# A nanobody at a tryptophan loop

A tryptophan sits in a loop of the target, a protein of the polyketide cyclase / dehydrase and lipid transport family. A second tryptophan directly precedes it, and the nearby strands mix hydrophobic and acidic side chains.

Target sequence: MKDSRIDVVDETFVDAPPAVIRERVGDEAWAQQVWPHVRREVVRDRGVKGIRWAVTGQVSGEMEVWIEPWWDGAIVHHYLRGHRQPGAPRDVATRHTLRWKRAVHGLKDGLEGNSL

Starting nanobody: EVQLVESGGGLVQPGGSLRLSCAASGGTDSIRAMGWFRQAPGKEREFVAAILLSIGSTAYADSVKGRFTISADNSKNTAYLQMNSLKPEDTAVYYCAKMKGEEADDWGQGTLVTVSS

The two are predicted to dock like this:
Amino acid sequence: MKDSRIDVVDETFVDAPPAVIRERVGDEAWAQQVWPHVRREVVRDRGVKGIRWAVTGQVSGEMEVWIEPWWDGAIVHHYLRGHRQPGAPRDVATRHTLRWKRAVHGLKDGLEGNSL
Amino acid sequence: EVQLVESGGGLVQPGGSLRLSCAASGGTDSIRAMGWFRQAPGKEREFVAAILLSIGSTAYADSVKGRFTISADNSKNTAYLQMNSLKPEDTAVYYCAKMKGEEADDWGQGTLVTVSS
């Protein structure tokens, strides 16, 4: 039982306004690229504060992006909590974290660059 | 409830360096962020730097970017301000603060930094 438990927690600073971050995280094409390993259903849309989803697929549980203002930008919190499903990689939590870190840093680079 | 004690102030020549320390005690579990402010004679207290203890993200006033570095040692509940390339206009009383967002909740008593020939 405890071998299947997933508890991913991440905090990343993004130097962009919370509303701009929220628009990008809420974009379905972006979300599908970041999280292809789960199906997402929105259970709470918190506006500029973020989104909570129920997830199924490689992990069953709850996922969240919470956007907390901090000076010129925001601390972007990410949570994934639930259980690894049969057939999913044993390291699904690590893979999820790496996908998230690539995605949020890519978001950071795009938004802080403004013009690219 | 939180006590903040600054140290490391003193007299330094222009171009010199100083390192300030701020030791926190009492209720330190509630500290998410620490910061430094300064107040020169006849001026209002102004923001200098802040650090978020969980991930080490920092923010700086434009006037000190590239010259000052804030850091923290969470095991000691201590924040540091490394001040390099000091200028006479950096002369001020430097205050450590416990931060809630961008506002200070609690203050230390201050440490004087004088930059003069």

Numbering is sequential along each chain and follows no antibody scheme. All structures and outcomes here are computed predictions, untested by experiment.

The loop tryptophan is target W71, initially surrounded by binder F47, A50, A59, M99 and E102. Target W70 meets binder A33, A50 and L52. Each step alters the best design so far, called the reference.

## The tryptophan loop and CDR2

Step 1. Per the model, S57->V with E102->R probably enhances recognition of the target. In CDR2, valine keeps serine's contact with target F13 and adds W70. In CDR3, arginine retains the packing and backbone hydrogen bond to target W71 while gaining a salt bridge to D72. Both the added nonpolar surface and the reversed charge may help, and the pair enters the reference.

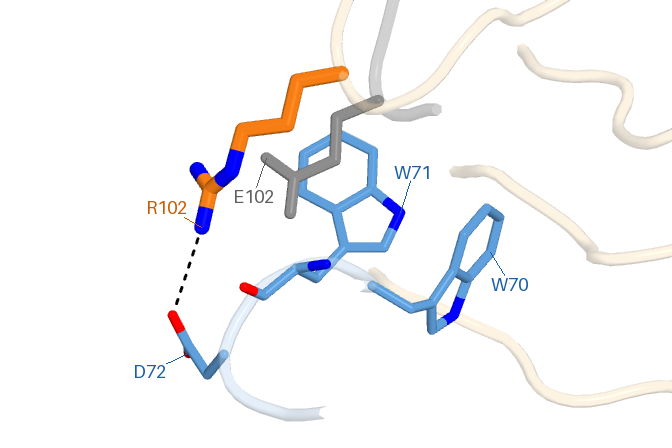
E102->R beside target W70, W71 and D72, with the old side chain gray, the new one orange and target residues blue. Throughout, dashed lines are the polar contacts of just the one model drawn; only those that persist from model to model count as bonds in the text.

Step 2. I51->Y with S54->Y makes predicted binding much weaker. In the reference, I51 only grazes target W70, while S54 hydrogen-bonds to target E11. Two large rings may crowd CDR2, but the variant has no reliable placement from which to judge. Neither is kept.

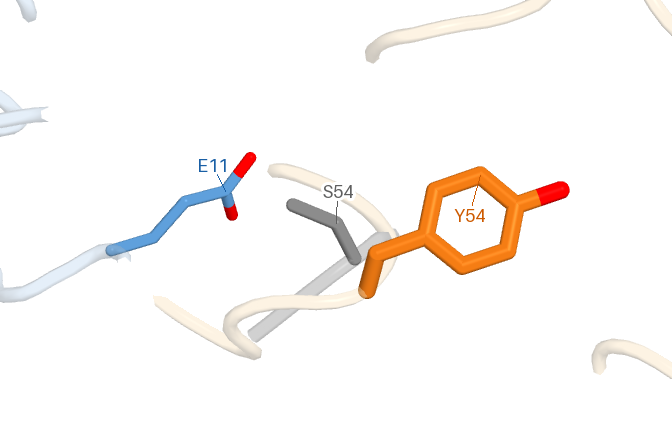
S54->Y near target E11, with the variant laid onto the earlier design's pose.

Step 3. All told, the L52->S, K100->E variant is predicted to bind more strongly, and it becomes the reference. Serine gives up most of leucine's packing against target W70 and I75, and CDR3's new glutamate lies near the like-charged target E68. The salt bridge from binder R102 also disappears. None of this explains a gain, but new packing elsewhere might: binder R32, I55 and V57 now reach target W66, F13 and I75, respectively.

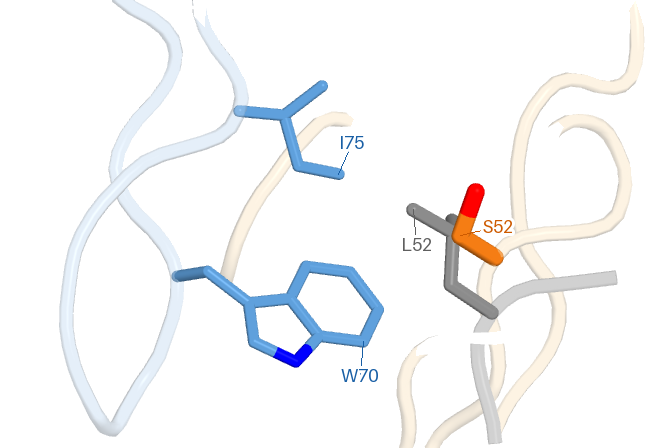
L52->S beside target W70 and I75.

## The strand surface around target E11 and F13

Step 4. The expected effect of S54->P with V57->A is that binding gets much weaker. Proline lacks the hydroxyl that suits target E11, and alanine shortens a side chain that lay against target F13, W70 and I75. No dependable complex emerges, so either loss could be responsible. The reference stands.

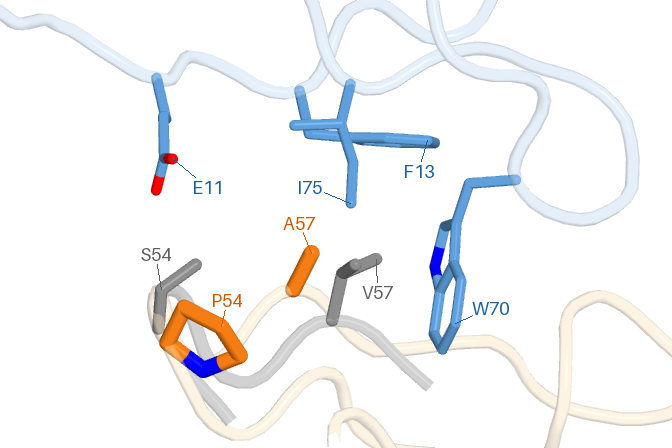
V57->A and S54->P with target E11, F13, W70 and I75.

Step 5. Grafting V57->W and G101->Y onto the reference greatly loosens its modelled grip, and both are dropped. Tryptophan may overfill valine's hydrophobic patch, while tyrosine may disturb CDR3 where G101 makes a backbone hydrogen bond to target E68. The variant's own contacts remain uncertain.

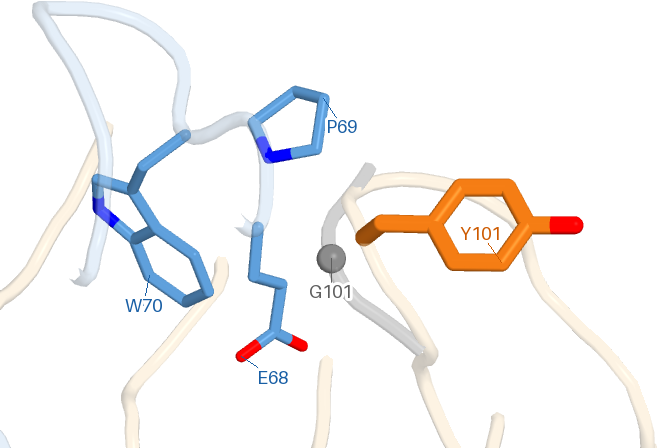
G101->Y near target E68, P69 and W70, with the variant laid onto the earlier design's pose.

Step 6. The A50->Y, I55->H variant's affinity is estimated to be far below that of the reference, which stays. Binder A50 nestles against both target tryptophans, and I55 covers target E11, F13 and I75. The model cannot settle on a binding position, perhaps because tyrosine is too bulky or histidine too polar.

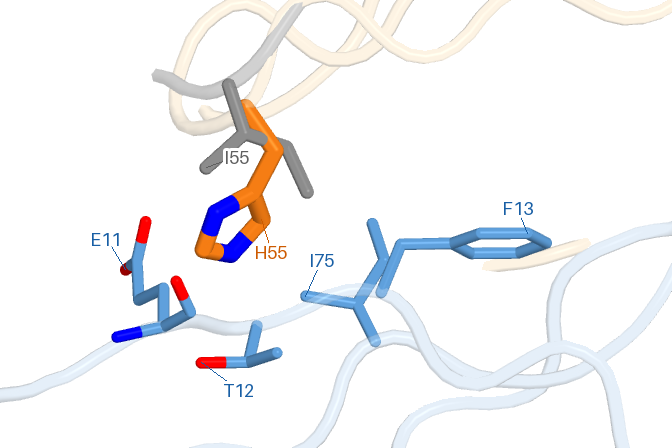
I55->H near target E11, F13 and I75, with the variant laid onto the earlier design's pose.

Step 7. Per the model, S54->I with R102->S probably impairs recognition. Isoleucine touches target E11 but cannot replace serine's hydrogen bond. At binder position 102, arginine was spanning target W70 and W71, whereas the shorter serine reaches only W71. Closer contact between binder S52 and target W70 apparently does not compensate, and the pair is discarded.

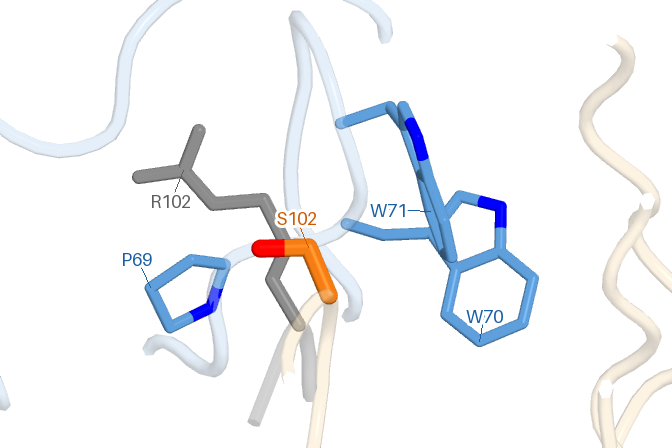
R102->S beside target P69, W70 and W71.

## Around target W70 and W71

Step 8. V57->F with A59->F makes computed binding much weaker. These CDR2 positions hold small side chains, valine against target F13, W70 and I75, and alanine against target W71. The rings may simply need too much room, although there is no trustworthy pose to confirm it. The reference is unchanged.

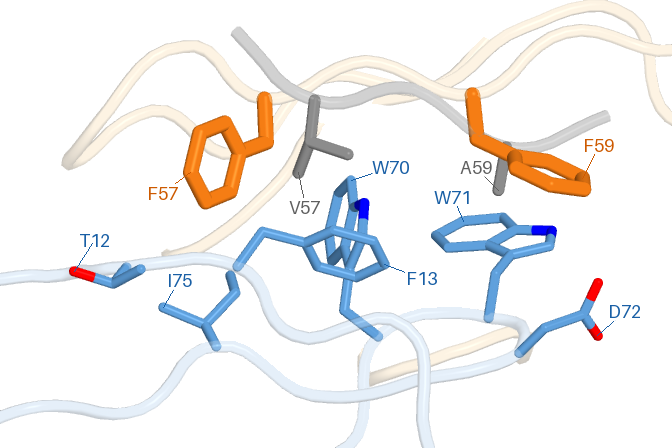
V57->F and A59->F with target F13, W70, W71 and I75.

Step 9. All told, the V57->D, A59->L variant is predicted to bind more weakly and is set aside. Aspartate gains a hydrogen bond to target W70 but leaves F13 and I75, while leucine touches both tryptophans. Binder S54 switches its hydrogen bond from target E11 to E68, and binder A50 and I55 lose some packing. A charge plausibly suits this hydrophobic patch poorly, though leucine may contribute to the shift.

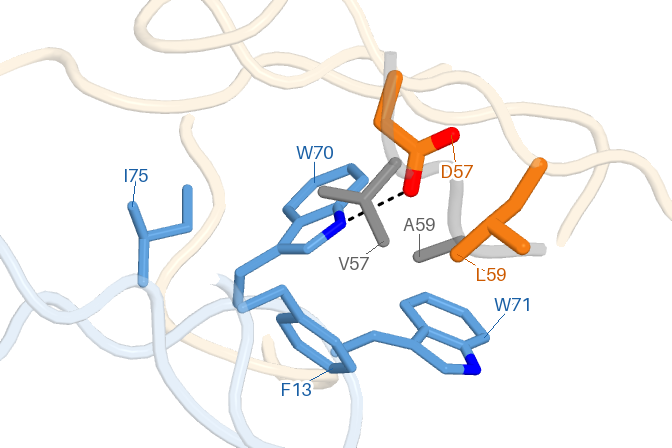
V57->D and A59->L with target F13, W70, W71 and I75.

Step 10. The expected effect of S52->H with R102->E is that binding gets neither stronger nor weaker, so the reference stays. Histidine hydrogen-bonds to target E68 and rests against W70 and I75, which serine only brushed. Glutamate keeps arginine's tryptophan contacts and bonds to the target W71 backbone. Losses may offset these gains: binder G101 releases target E68, and binder I55 leaves target F13.

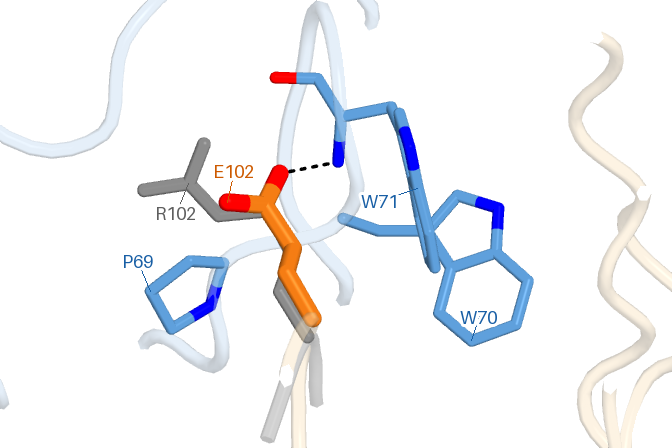
R102->E beside target P69, W70 and W71.

Step 11. Grafting S54->H and T58->F onto the reference loosens its predicted grip, and neither is retained. Binder position 58 keeps its backbone hydrogen bond to target W70 with either side chain. Histidine, however, hardly reaches target E11, making the loss of serine's hydrogen bond the likelier cause.

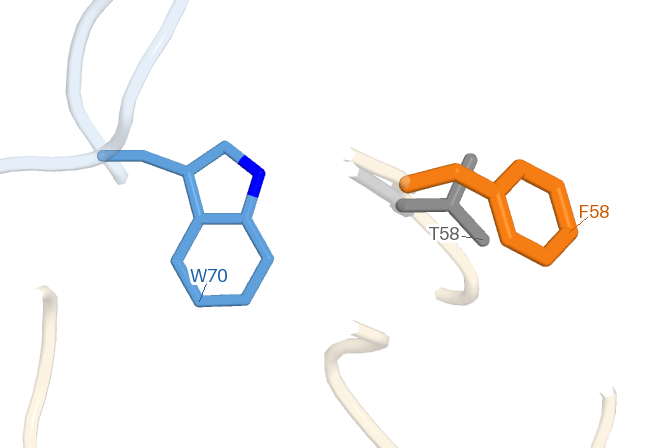
T58->F beside target W70.

Step 12. The R32->S, A59->F variant's affinity is estimated to be lower than that of the reference, so it is dropped. In CDR1, R32 was forming a salt bridge to target E11, lying against W66 and hydrogen-bonding to H77. Serine does none of this, and binder S54 and G101 also lose their hydrogen bonds. Phenylalanine preserves contact with target W71, so suspicion falls mainly on the missing arginine.

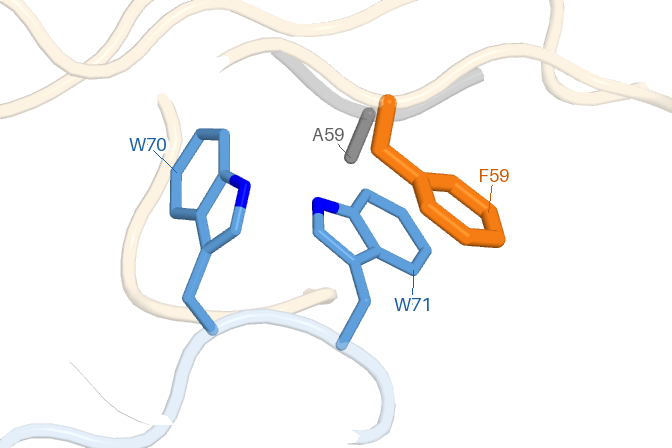
A59->F beside target W70 and W71.

Step 13. Per the model, A50->L with T58->F probably impairs recognition severely, and the reference holds. No convincing bound arrangement is found. Since F58 was compatible with a bound pose in step 11, the likelier problem is leucine crowding the spot where alanine meets target W70 and W71.

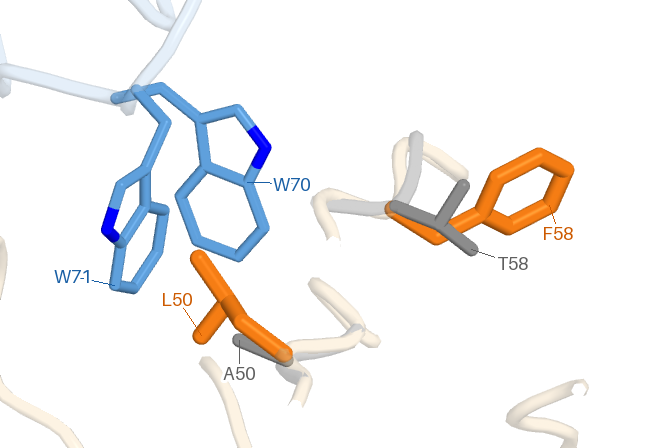
A50->L and T58->F near target W70 and W71, with the variant laid onto the earlier design's pose.

## The strands bearing target E68 and I75

Step 14. S54->P with G101->L makes predicted binding much weaker, and both are discarded. The hydrogen bonds to target E11 and E68 give way to glancing contacts, proline with target E11 and leucine with target P69 and W71. Packing against target W66 and F13 also diminishes, although binder R102 regains its salt bridge. Adding proline and removing glycine both restrict a backbone, which may distort these loops.

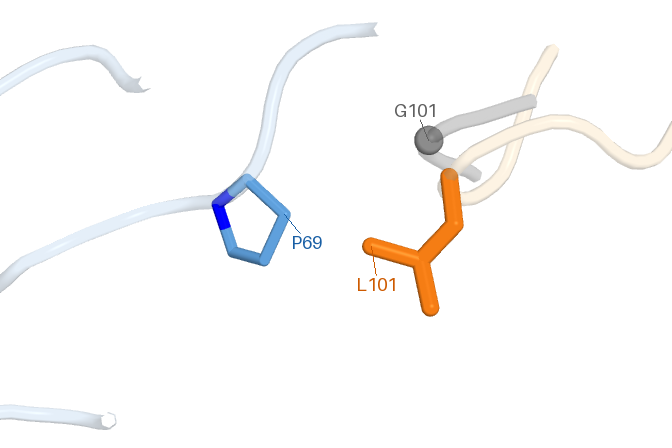
G101->L near target P69, with the old binder laid onto the new pose.

Step 15. All told, the A50->V, S52->T variant is predicted to bind far more weakly and is not kept. Both substitutions add a branch close to the backbone, at positions facing target W70. Even this modest bulk may be hard to accommodate, though the placement is too uncertain to show new contacts.

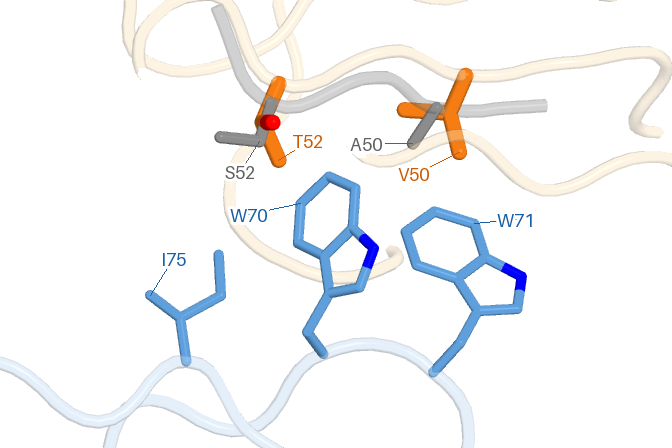
A50->V and S52->T with target W70, W71 and I75.

Step 16. The expected effect of D29->S with S52->Y is that binding gets stronger, and both join the reference. Where serine made only faint contact, tyrosine lies against target E68, W70 and I75 and hydrogen-bonds to E68. A ring tipped with a hydroxyl seems well matched to this partly hydrophobic, partly acidic surface, despite contacts lost by binder V57, G101 and R102. Position 29 in CDR1 makes no stable contact before or after, but an indirect contribution is possible.

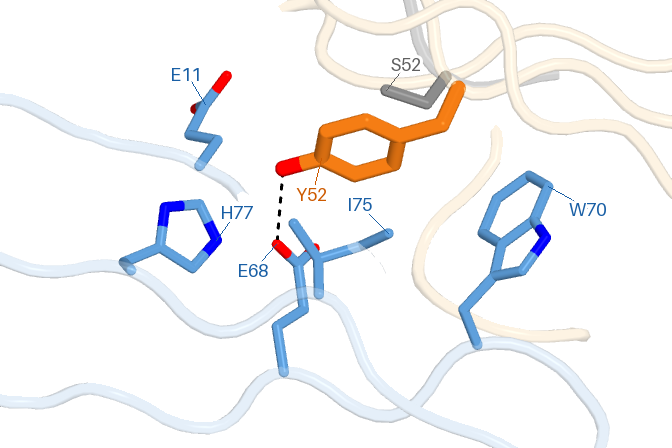
S52->Y among target E11, E68, W70, I75 and H77.

Step 17. Grafting R32->N and Y52->Q onto the reference greatly loosens its modelled grip. Asparagine loses the salt bridge to target E11 and merely skims W66 and E68. Glutamine still meets target W70 and I75 but lacks the bond to E68. Releasing both acidic partners plausibly explains the drop, and the reference remains.

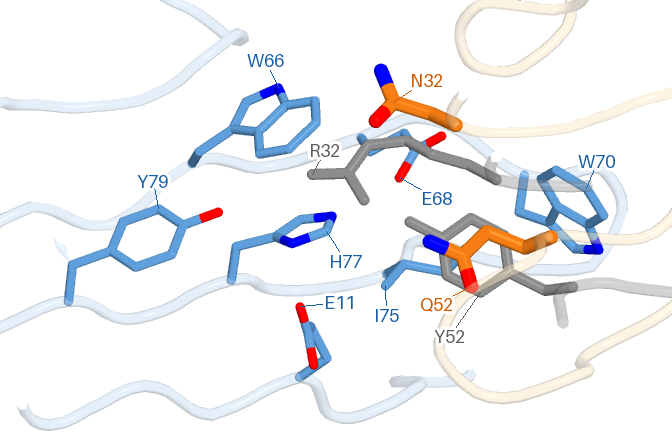
Y52->Q and R32->N with target E11, W66, E68, W70 and I75.

Step 18. The I51->K, I55->V variant's affinity is estimated to be close to that of the reference, which is retained. Lysine, like isoleucine, only grazes target W70. Valine keeps target E11 but loses F13 and I75, suggesting that those contacts from binder position 55 are dispensable here.

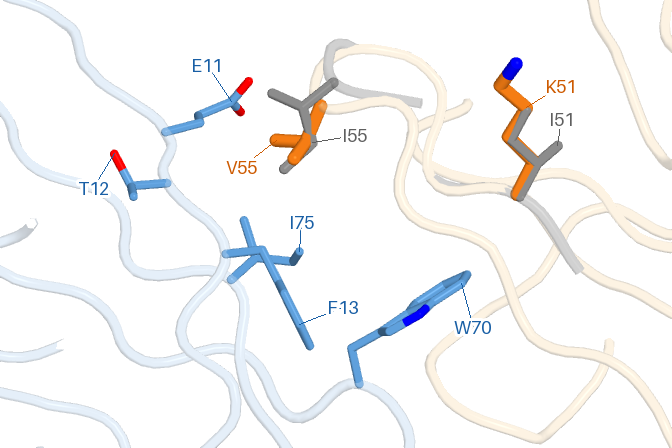
I55->V and I51->K with target E11, F13, W70 and I75.

Step 19. Per the model, Y52->L with R102->N probably impairs recognition severely, and neither is carried forward. Leucine retains packing against target W70 and I75 but cannot hydrogen-bond to E68. Asparagine stays on target W71 and bonds to its backbone, but loses the D72 salt bridge. Binder R32, A33 and I55 also shed contacts, so the cost may be spread across the interface.

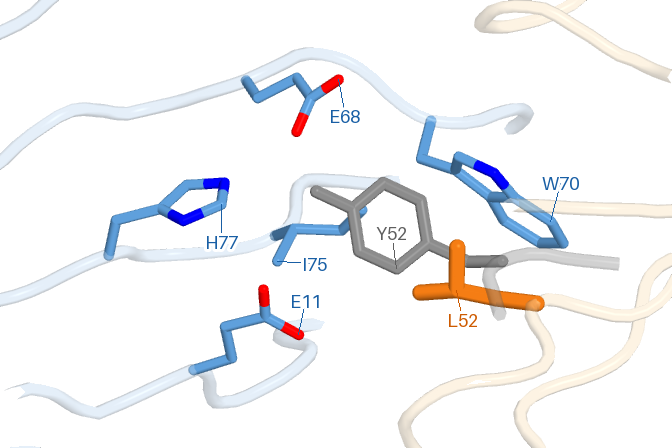
Y52->L among target E11, E68, W70, I75 and H77.

## The whole interface

The best design comes from step 16 and is predicted to bind far better than the start. It carries D29->S, L52->Y, S57->V, K100->E and E102->R.

Final sequence: EVQLVESGGGLVQPGGSLRLSCAASGGTSSIRAMGWFRQAPGKEREFVAAIYLSIGVTAYADSVKGRFTISADNSKNTAYLQMNSLKPEDTAVYYCAKMEGREADDWGQGTLVTVSS

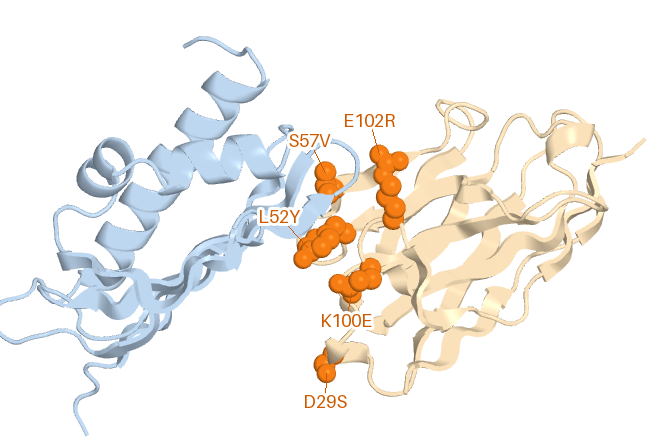
The final complex, with the target pale blue, the binder pale orange and side chains that differ from the start as orange spheres.

Because substitutions came in pairs, preferences at single positions are inferences. Around the target tryptophans, the predictions favor small binder residues at A50 and A59, alongside the unvaried A33 and framework F47, with a compact hydrophobic V57 between target F13 and W70. Binder R102 suits target W71 and D72, although glutamate there is tolerated in one pairing.

On the strands, the predictions favor side chains that pair with the acids: tyrosine at binder position 52 for target E68, and arginine at 32 with serine at 54 for target E11. Isoleucine or valine serves at binder position 55. They argue against enlarging A50, placing a ring or a negative charge at 57, and replacing R32, S54 or G101.